The starting design was a 72-residue minibinder whose two helices lay against a mostly helical face of a YbjN domain-containing protein from Cupriavidus.

Target sequence: MNQYAEQFKDFLEKALADPELAAVAQPGQDFEADSFRCFALQTVYGTVLIDTSYGFVNSRFVSIVTFSWLRKLGEGDLQKAVVLTVYLNQHGAMTIDSDGSFQWAFGRDDAQDKELAWRVLGHLFMGIEAQLSRLTTSF

Starting binder: MEERLKKLFKEFRRFVRFVKELLERAIELAEKYGELDEEDVAKISRFAEKMLERARKRLKEEAEEILEEYEQ

Folding the sequences together gives this model.
Amino acid sequence: MNQYAEQFKDFLEKALADPELAAVAQPGQDFEADSFRCFALQTVYGTVLIDTSYGFVNSRFVSIVTFSWLRKLGEGDLQKAVVLTVYLNQHGAMTIDSDGSFQWAFGRDDAQDKELAWRVLGHLFMGIEAQLSRLTTSF
Amino acid sequence: MEERLKKLFKEFRRFVRFVKELLERAIELAEKYGELDEEDVAKISRFAEKMLERARKRLKEEAEEILEEYEQ
């Protein structure tokens, strides 16, 4: 199961070498050099931490990849908010929905991987924008 | 065939709405709330434009594939 977390990290890093994607997101420094389950992206909206855990979707064992957006508060504190959750099954397929519609495979076809990366980033940014809108309208 | 094409275009229109909303939210955050600077909005705008370009190419390819299957 850790191999899918490694493969997902490798998938993202490879996709972000594309200059059009690199313009909006780049791999950041990992919190722990040996950890494939916790790494960072530097995005136009700031830092996103990516953390991998395990769970079940429709009674099937899955990896749960959680994207958490960091916002620095003015007092040195960081706010951490989950903005995207991706589920990976045992076959390298992924979905954003917890209902188990695993329709995307990664790590097998460069063209498909590229399309998937664009979708993942789009959903990530929409999630961050939703958090930003909530914070700004609360004042 | 007609049903497959209708589904394909419906999915495309839904995706276009998603991308437009992404861009509109970025602009609102910059203009109304000052959460993004002009450079960041430009990056998101270019990203959104590329998403739409890729989606249009994918739509054309998939529609042509469906039509070719029907000719058999």

The binder's first helix ran along the target from Arg119 to Thr136. Its second helix set Phe47 into a hydrophobic patch around the target's Trp118 and Phe125, while Lys50, Arg54 and Arg58 reached acidic target residues nearby. All structures and binding changes described here came from computational prediction, with nothing measured at the bench. Each variant was built on, and compared with, the best design so far, called the incumbent.

## Variant 1: Arg46

With asparagine in place of Arg46, predicted affinity was essentially unchanged. Neither side chain made a lasting contact with the target from this second-helix position, so the charge seemed dispensable. The starting design remained the incumbent.

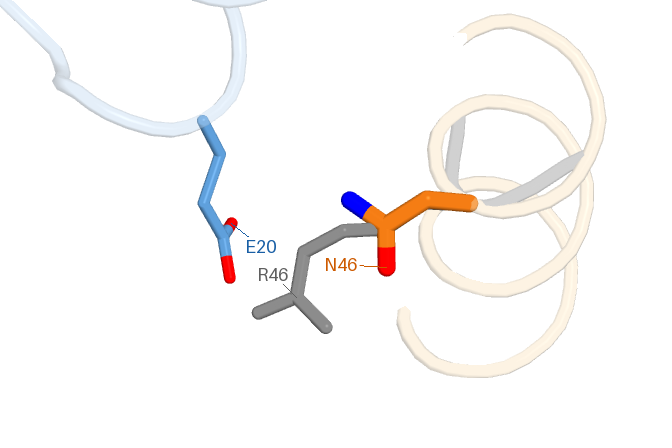
Asparagine (orange) in place of binder Arg46 (gray), with the target's Glu20 in blue. Throughout, dashed lines are the polar contacts of just the one model drawn; the description keeps to bonds found in a majority of the models.

## Variant 2: Glu38

Proline in place of Glu38 left the modelled interaction about as strong as before and was not kept. Neither residue engaged the target. Proline often disrupts helices, but this site lay at the start of the second helix, where its rigid ring is more easily accommodated.

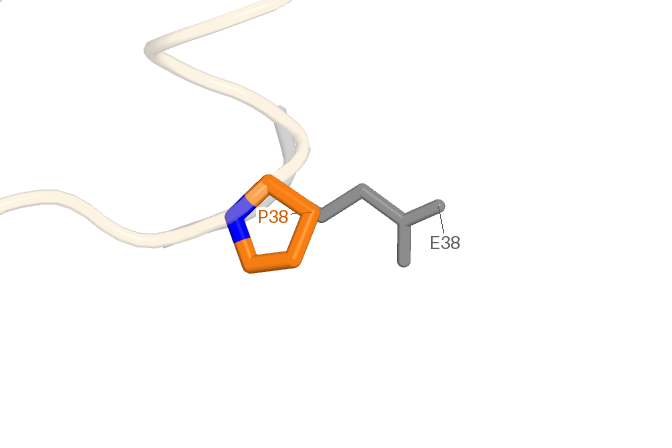
Proline in place of binder Glu38, with no target residue near enough to show.

## Variant 3: Arg54 and Glu62

Leucine in place of Arg54, together with arginine in place of Glu62, made the modelled interaction much weaker. Leucine still lay against the target's Lys114 and Trp118 but could not keep the salt bridge to its Glu115. Position 62 was off the interface before and after. The lost charge pair was therefore the likelier cause, although the substitutions were not tested separately.

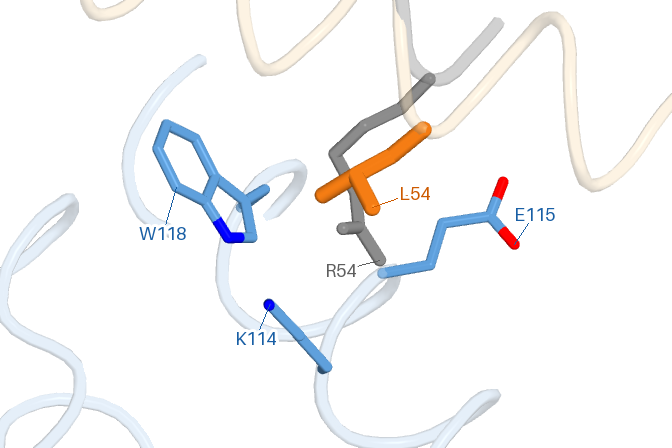
Leucine in place of binder Arg54, beside target Lys114, Glu115 and Trp118.

## Variant 4: Met51 and Ala63

Predicted affinity held steady with leucine in place of Met51 and lysine in place of Ala63, and neither was adopted. Methionine had touched the target's Trp118 and Gly122, whereas leucine reached only Trp118. Binder Arg54 gained packing against target Glu115, and position 63 stayed out of contact. A similarly sized hydrophobic residue appeared acceptable at 51.

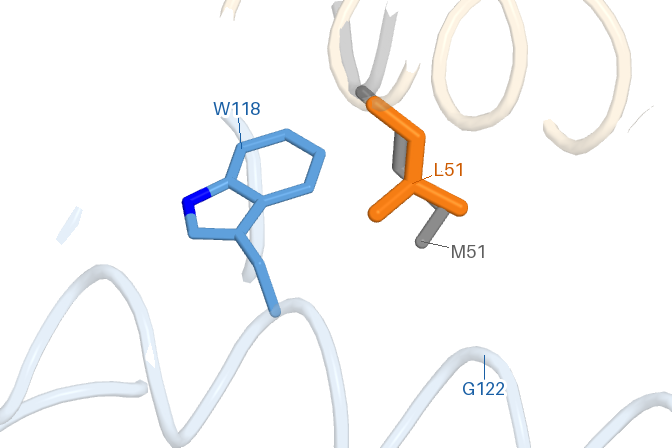
Leucine in place of binder Met51, with target Trp118 and Gly122.

## Variant 5: Leu29

The modelled interface improved with asparagine in place of Leu29. Leucine had rested against the target's Glu129 and Leu132 from the first helix. Asparagine kept the Leu132 contact and added hydrogen bonds to target Ser133 and to both the side chain and backbone of Glu129.

Nearby, binder Arg25 gained a hydrogen bond to target Ser133 while leaving Met126, and binder Tyr33 gained one to target Thr136. An amide can both donate and accept hydrogen bonds, which probably suited this polar stretch better than a hydrocarbon did. This variant became the incumbent.

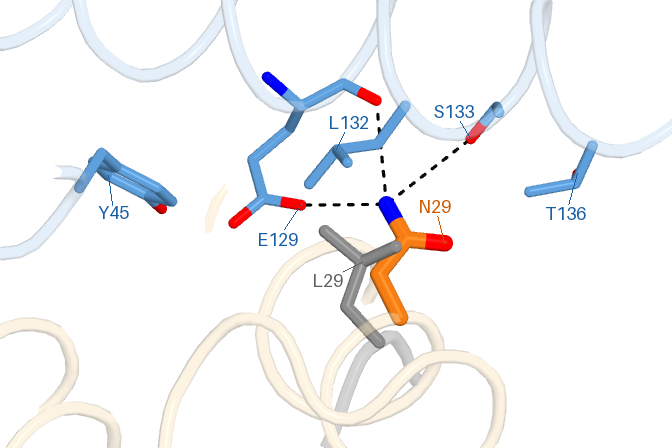
Asparagine in place of binder Leu29, among target Tyr45, Glu129, Leu132, Ser133 and Thr136.

## Variant 6: Lys6

Glutamate in place of Lys6 lowered predicted affinity. Neither residue held a contact with the target, and the only loss was a distant one, between binder Glu35 and target Trp69. The contacts offered no clear explanation for the cost of this charge reversal.

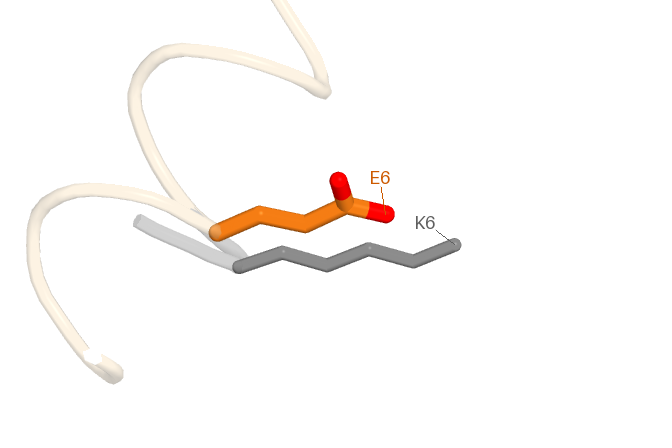
Glutamate in place of binder Lys6, too far from the target for any of its residues to appear.

## Variant 7: Lys50 and Arg58

With arginine in place of Lys50 and tyrosine in place of Arg58, the modelled interface deteriorated sharply. Arg50 preserved the salt bridge to target Glu20 and the packing against Trp118. Tyr58, however, lost hold of the target, giving up the salt bridge to Glu115, and binder Phe15 came away from target Arg119. That pointed to position 58, without clearing the other substitution.

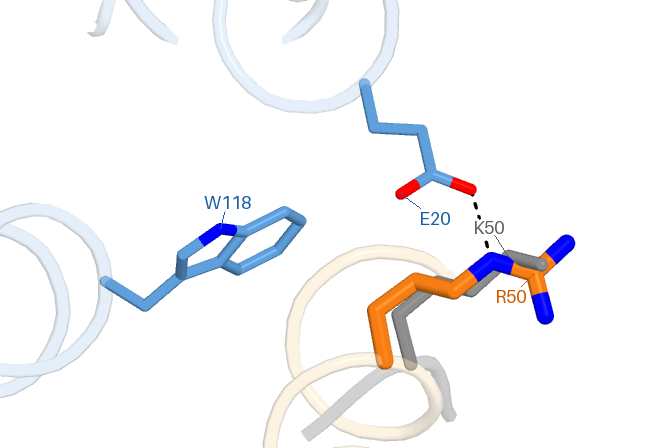
Arginine in place of binder Lys50, next to target Glu20 and Trp118.

## Variant 8: Arg25

Threonine in place of Arg25 gave a much lower predicted affinity. Arginine had stretched across the target's Glu129 and Ala130 to hydrogen-bond with Ser133, while threonine reached only Glu129. The hydrogen bonds from binder Asn29 to the Glu129 side chain and from binder Tyr33 to target Thr136 also disappeared, suggesting that the long arginine supported the surrounding polar network.

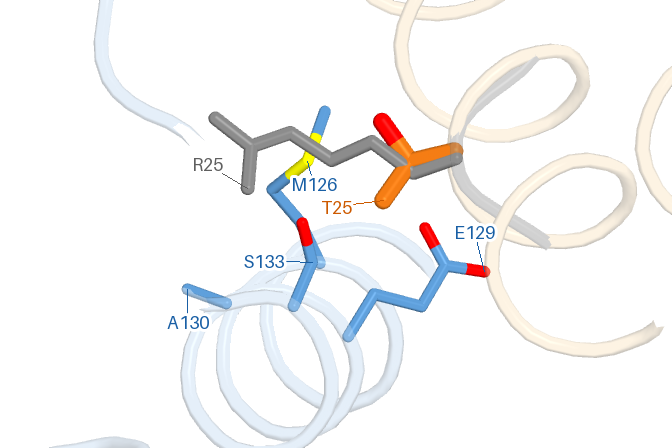
Threonine in place of binder Arg25, with target Met126, Glu129, Ala130 and Ser133.

## Variant 9: Phe18

The modelled interaction became far weaker with valine in place of Phe18. The ring had covered the target's Gly122, His123 and Met126, and valine retained only Met126. Binder Asn29 also lost its hydrogen bond to the target backbone, and binder Arg58 its salt bridge. Glycine leaves a hollow on a helix surface, which valine was probably too short to fill.

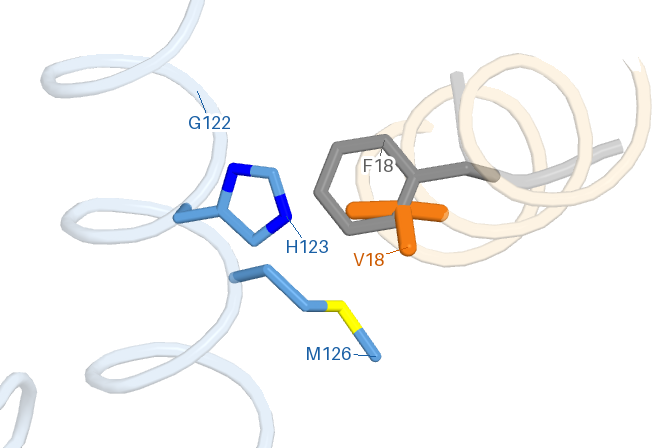
Valine in place of binder Phe18, facing target Gly122, His123 and Met126.

## Variant 10: Met51

Valine in place of Met51 made predicted affinity fall steeply. The binder could no longer be placed reliably, so there were no new contacts to read. Since leucine had been tolerated, hydrophobicity alone seemed insufficient. Valine may have lacked the reach to target Trp118, and its branching near the backbone is also less favorable in a helix.

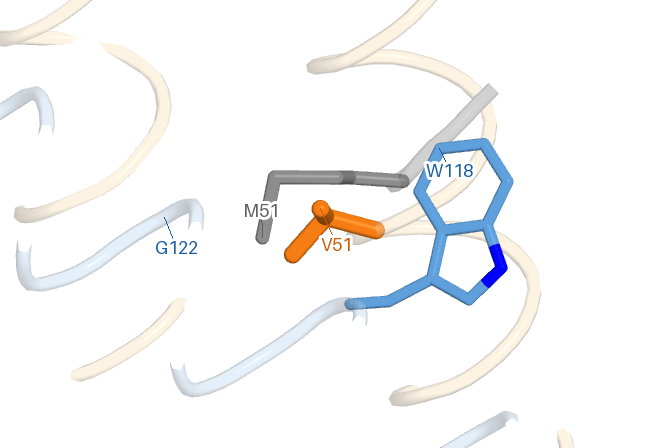
Valine in place of binder Met51, shown with target Trp118 and Gly122.

## Variant 11: Glu35 and Phe47

Combining aspartate in place of Glu35 with leucine in place of Phe47 greatly weakened the modelled interaction. In the incumbent, Glu35 in the binder's loop touched target Trp69 and Leu132 and formed a salt bridge with Arg71. Binder Phe47 sat among the target's Leu21, Val24, Trp118, Leu121, Gly122 and Phe125. The variant had no trustworthy binding geometry, and shrinking either side chain could have been responsible.

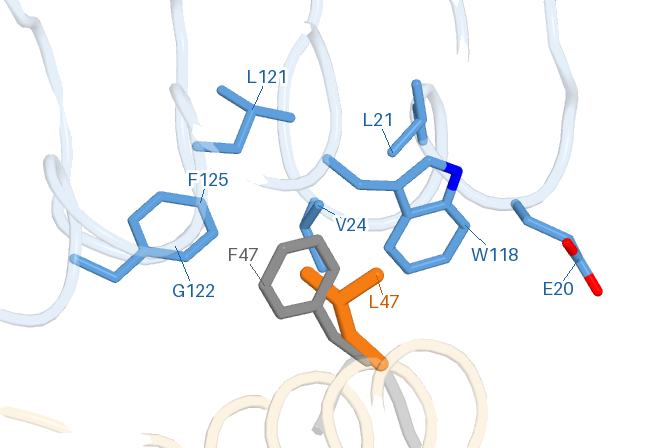
Leucine in place of binder Phe47, overlaid on the earlier design's pose near target Leu21, Val24, Trp118, Leu121 and Phe125.

## Variant 12: Phe18

Predicted affinity was far lower with threonine in place of Phe18, and the binder's position on the target became uncertain. Threonine resembles valine in shape but is more polar, so the result fitted the idea that the surface around target Gly122 and Met126 called for a large nonpolar side chain.

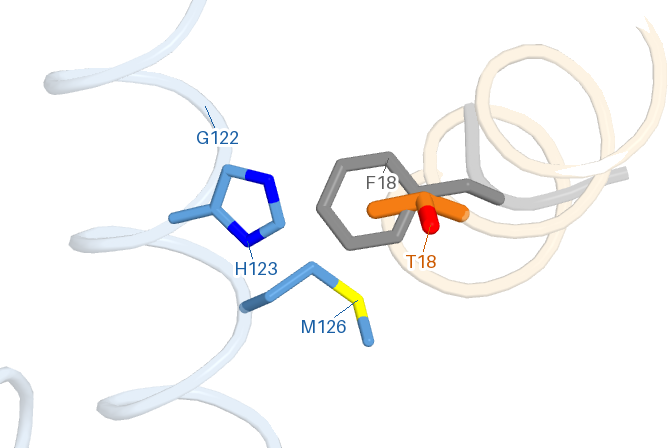
Threonine in place of binder Phe18, shown with target Gly122, His123 and Met126.

## Variant 13: Arg25 and Met51

Lysine in place of Arg25 plus tryptophan in place of Met51 caused a large deterioration of the modelled interface. Lysine kept the charge but none of arginine's contacts. Tryptophan lay against target Trp118, Arg119 and Gly122 and hydrogen-bonded to the Trp118 backbone.

Meanwhile, binder Phe18 left target Gly122 and His123 and picked up Phe125, and binder Phe15 moved from target Arg119 to Met126. The bulky indole may have displaced these neighbors, but its effect could not be separated from the loss of Arg25.

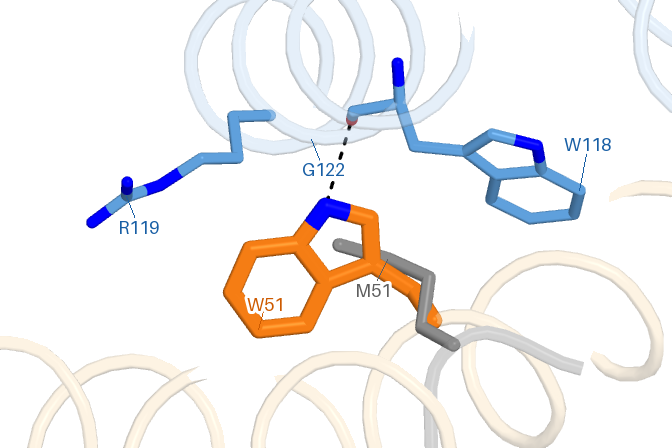
Tryptophan in place of binder Met51, against target Trp118, Arg119 and Gly122.

## Variant 14: Phe47

On its own, leucine in place of Phe47 made the modelled interaction much weaker. No dependable placement emerged, so this substitution was enough to do the damage without any change at binder Glu35. Leucine presumably could not span the patch from target Val24 to Phe125 as the broad aromatic ring had.

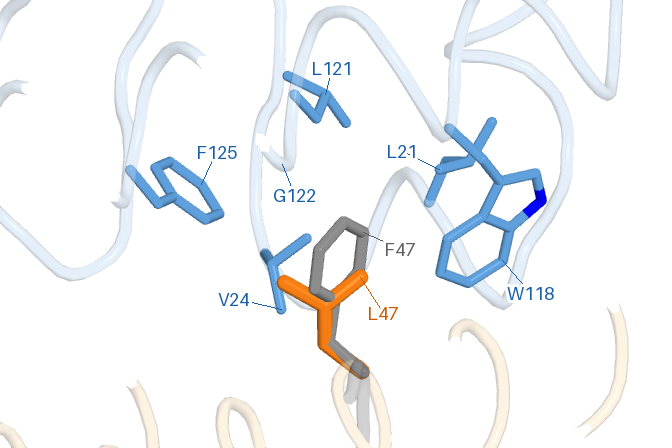
Leucine in place of binder Phe47, with target Leu21, Val24, Trp118, Leu121, Gly122 and Phe125.

## Variant 15: Asp40

Lysine in place of Asp40 raised predicted affinity. Both residues touched target Val44 from early in the second helix. Elsewhere, binder Tyr33 lost its hydrogen bond to target Thr136, and binder Glu35 its packing against target Trp69 and Leu132, so the contacts did not explain the gain. Longer-range electrostatics or lysine's greater helix preference might have contributed. Lys40 joined Asn29 in the incumbent.

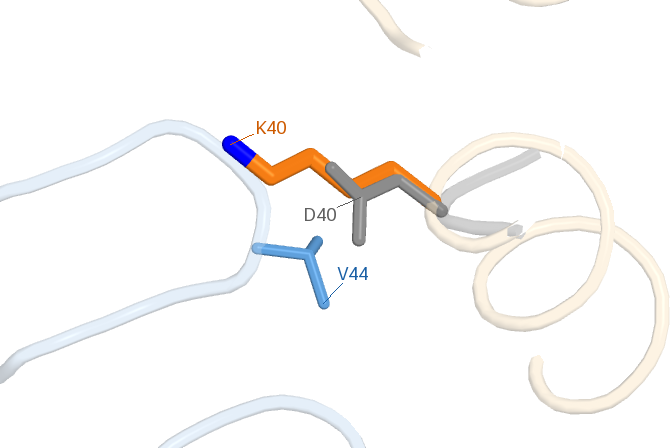
Lysine in place of binder Asp40, beside target Val44.

## Variant 16: Arg54

The modelled interface deteriorated with histidine in place of Arg54. Histidine packed against target Trp118 and hydrogen-bonded to it, but gave up the Lys114 contact and the Glu115 salt bridge. As with the earlier leucine, the result suggested that pairing with Glu115 outweighed any repulsion between arginine and the target's Lys114.

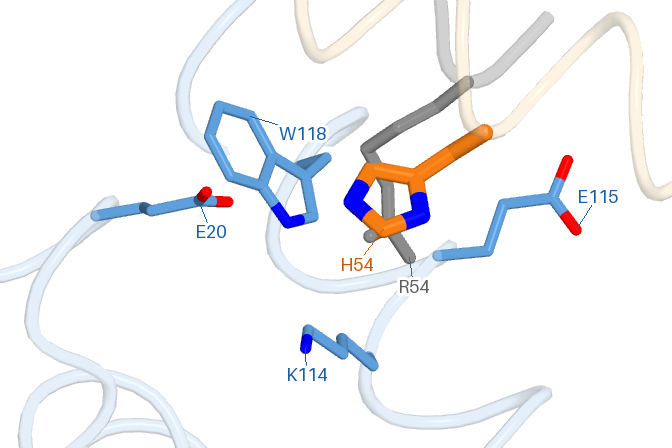
Histidine in place of binder Arg54, with target Glu20, Lys114, Glu115 and Trp118.

## Variant 17: Tyr33 and Leu36

With tryptophan in place of Tyr33 and threonine in place of Leu36, the modelled interaction got stronger. At the end of the first helix, tryptophan kept tyrosine's contacts with target Leu132 and Leu135, including the hydrogen bond to the Leu132 backbone, and extended to Leu73, Thr136 and Thr137. Binder Lys32 also gained a hydrogen bond to that backbone, while Lys40 left target Val44.

Loop position 36 had no persistent contact in either the incumbent or the variant. The larger ring was thus the more plausible contributor, though it was never tested alone. Both substitutions were carried forward.

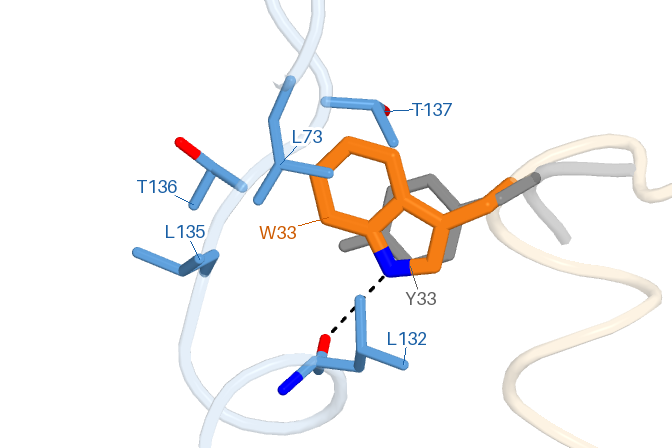
Tryptophan in place of binder Tyr33, among target Leu73, Leu132, Leu135, Thr136 and Thr137.

## Variant 18: Phe15

Methionine in place of Phe15 made no appreciable difference to predicted affinity, so phenylalanine stayed. The ring had leaned on target Arg119, which methionine only grazed. Close packing there apparently contributed little.

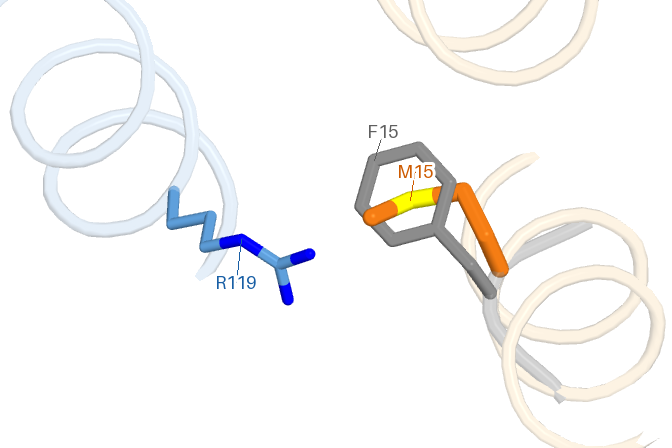
Methionine in place of binder Phe15, near target Arg119.

## Variant 19: Phe18

Predicted affinity was lower with tyrosine in place of Phe18, and the incumbent stood. Tyrosine hydrogen-bonded to target His123 and still packed against it and Met126, but no longer covered Gly122. Accommodating the hydroxyl may have drawn the ring out of that hollow. The penalty was milder than with valine or threonine, consistent with the ring retaining some value.

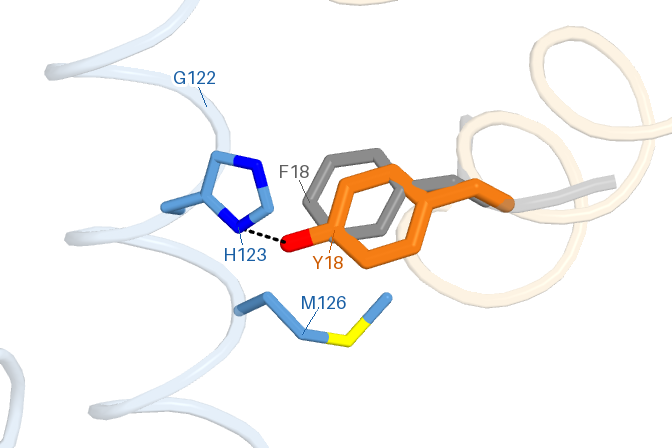
Tyrosine in place of binder Phe18, facing target Gly122, His123 and Met126.

## The final design and what the predictions favor

The best design was variant 17, carrying asparagine in place of Leu29, tryptophan in place of Tyr33, threonine in place of Leu36 and lysine in place of Asp40. Its predicted affinity was far higher than that of the starting design, and its interface was modelled with confidence.

Final binder: MEERLKKLFKEFRRFVRFVKELLERAIENAEKWGETDEEKVAKISRFAEKMLERARKRLKEEAEEILEEYEQ

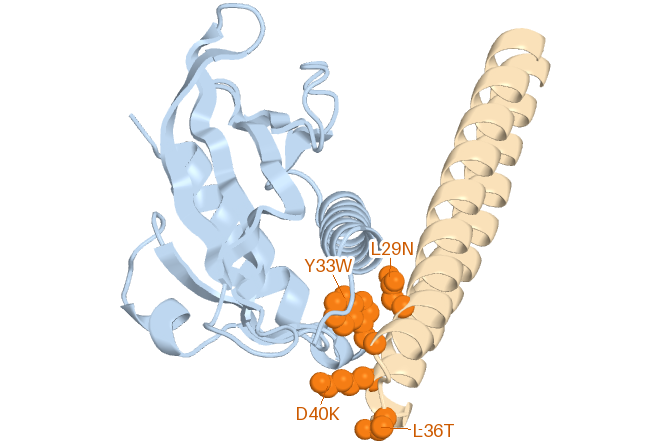
The final complex, with the target in pale blue, the binder in pale orange and the substituted side chains as orange spheres.

The predictions favor a closely fitted hydrophobic core against the target helix from Trp118 to Met126. On the binder, that means phenylalanine at 18 and 47 and a medium-sized nonpolar residue, methionine or probably leucine, at 51.

On one side of that core, they favor arginines at binder positions 54 and 58 to pair with target Glu115. Binder Lys50 pairs with target Glu20, though removing that charge was not tested. On the other side, they favor a long arginine at 25 and a compact amide at 29 for the target's Glu129 and Ser133. Beyond these, tryptophan at 33, introduced with threonine at 36, covers the target's Leu132 and the loop that follows. Lysine is preferred to aspartate at binder position 40, and to glutamate at 6, for reasons the contacts leave open.

The changes to avoid, by these predictions, are smaller residues at binder positions 18 and 47, an added hydroxyl at 18, valine at 51, and replacements that break the arginine contacts at 25, 54 or 58. Tryptophan at 51 is also suspect, since its added contacts came alongside losses for its neighbors.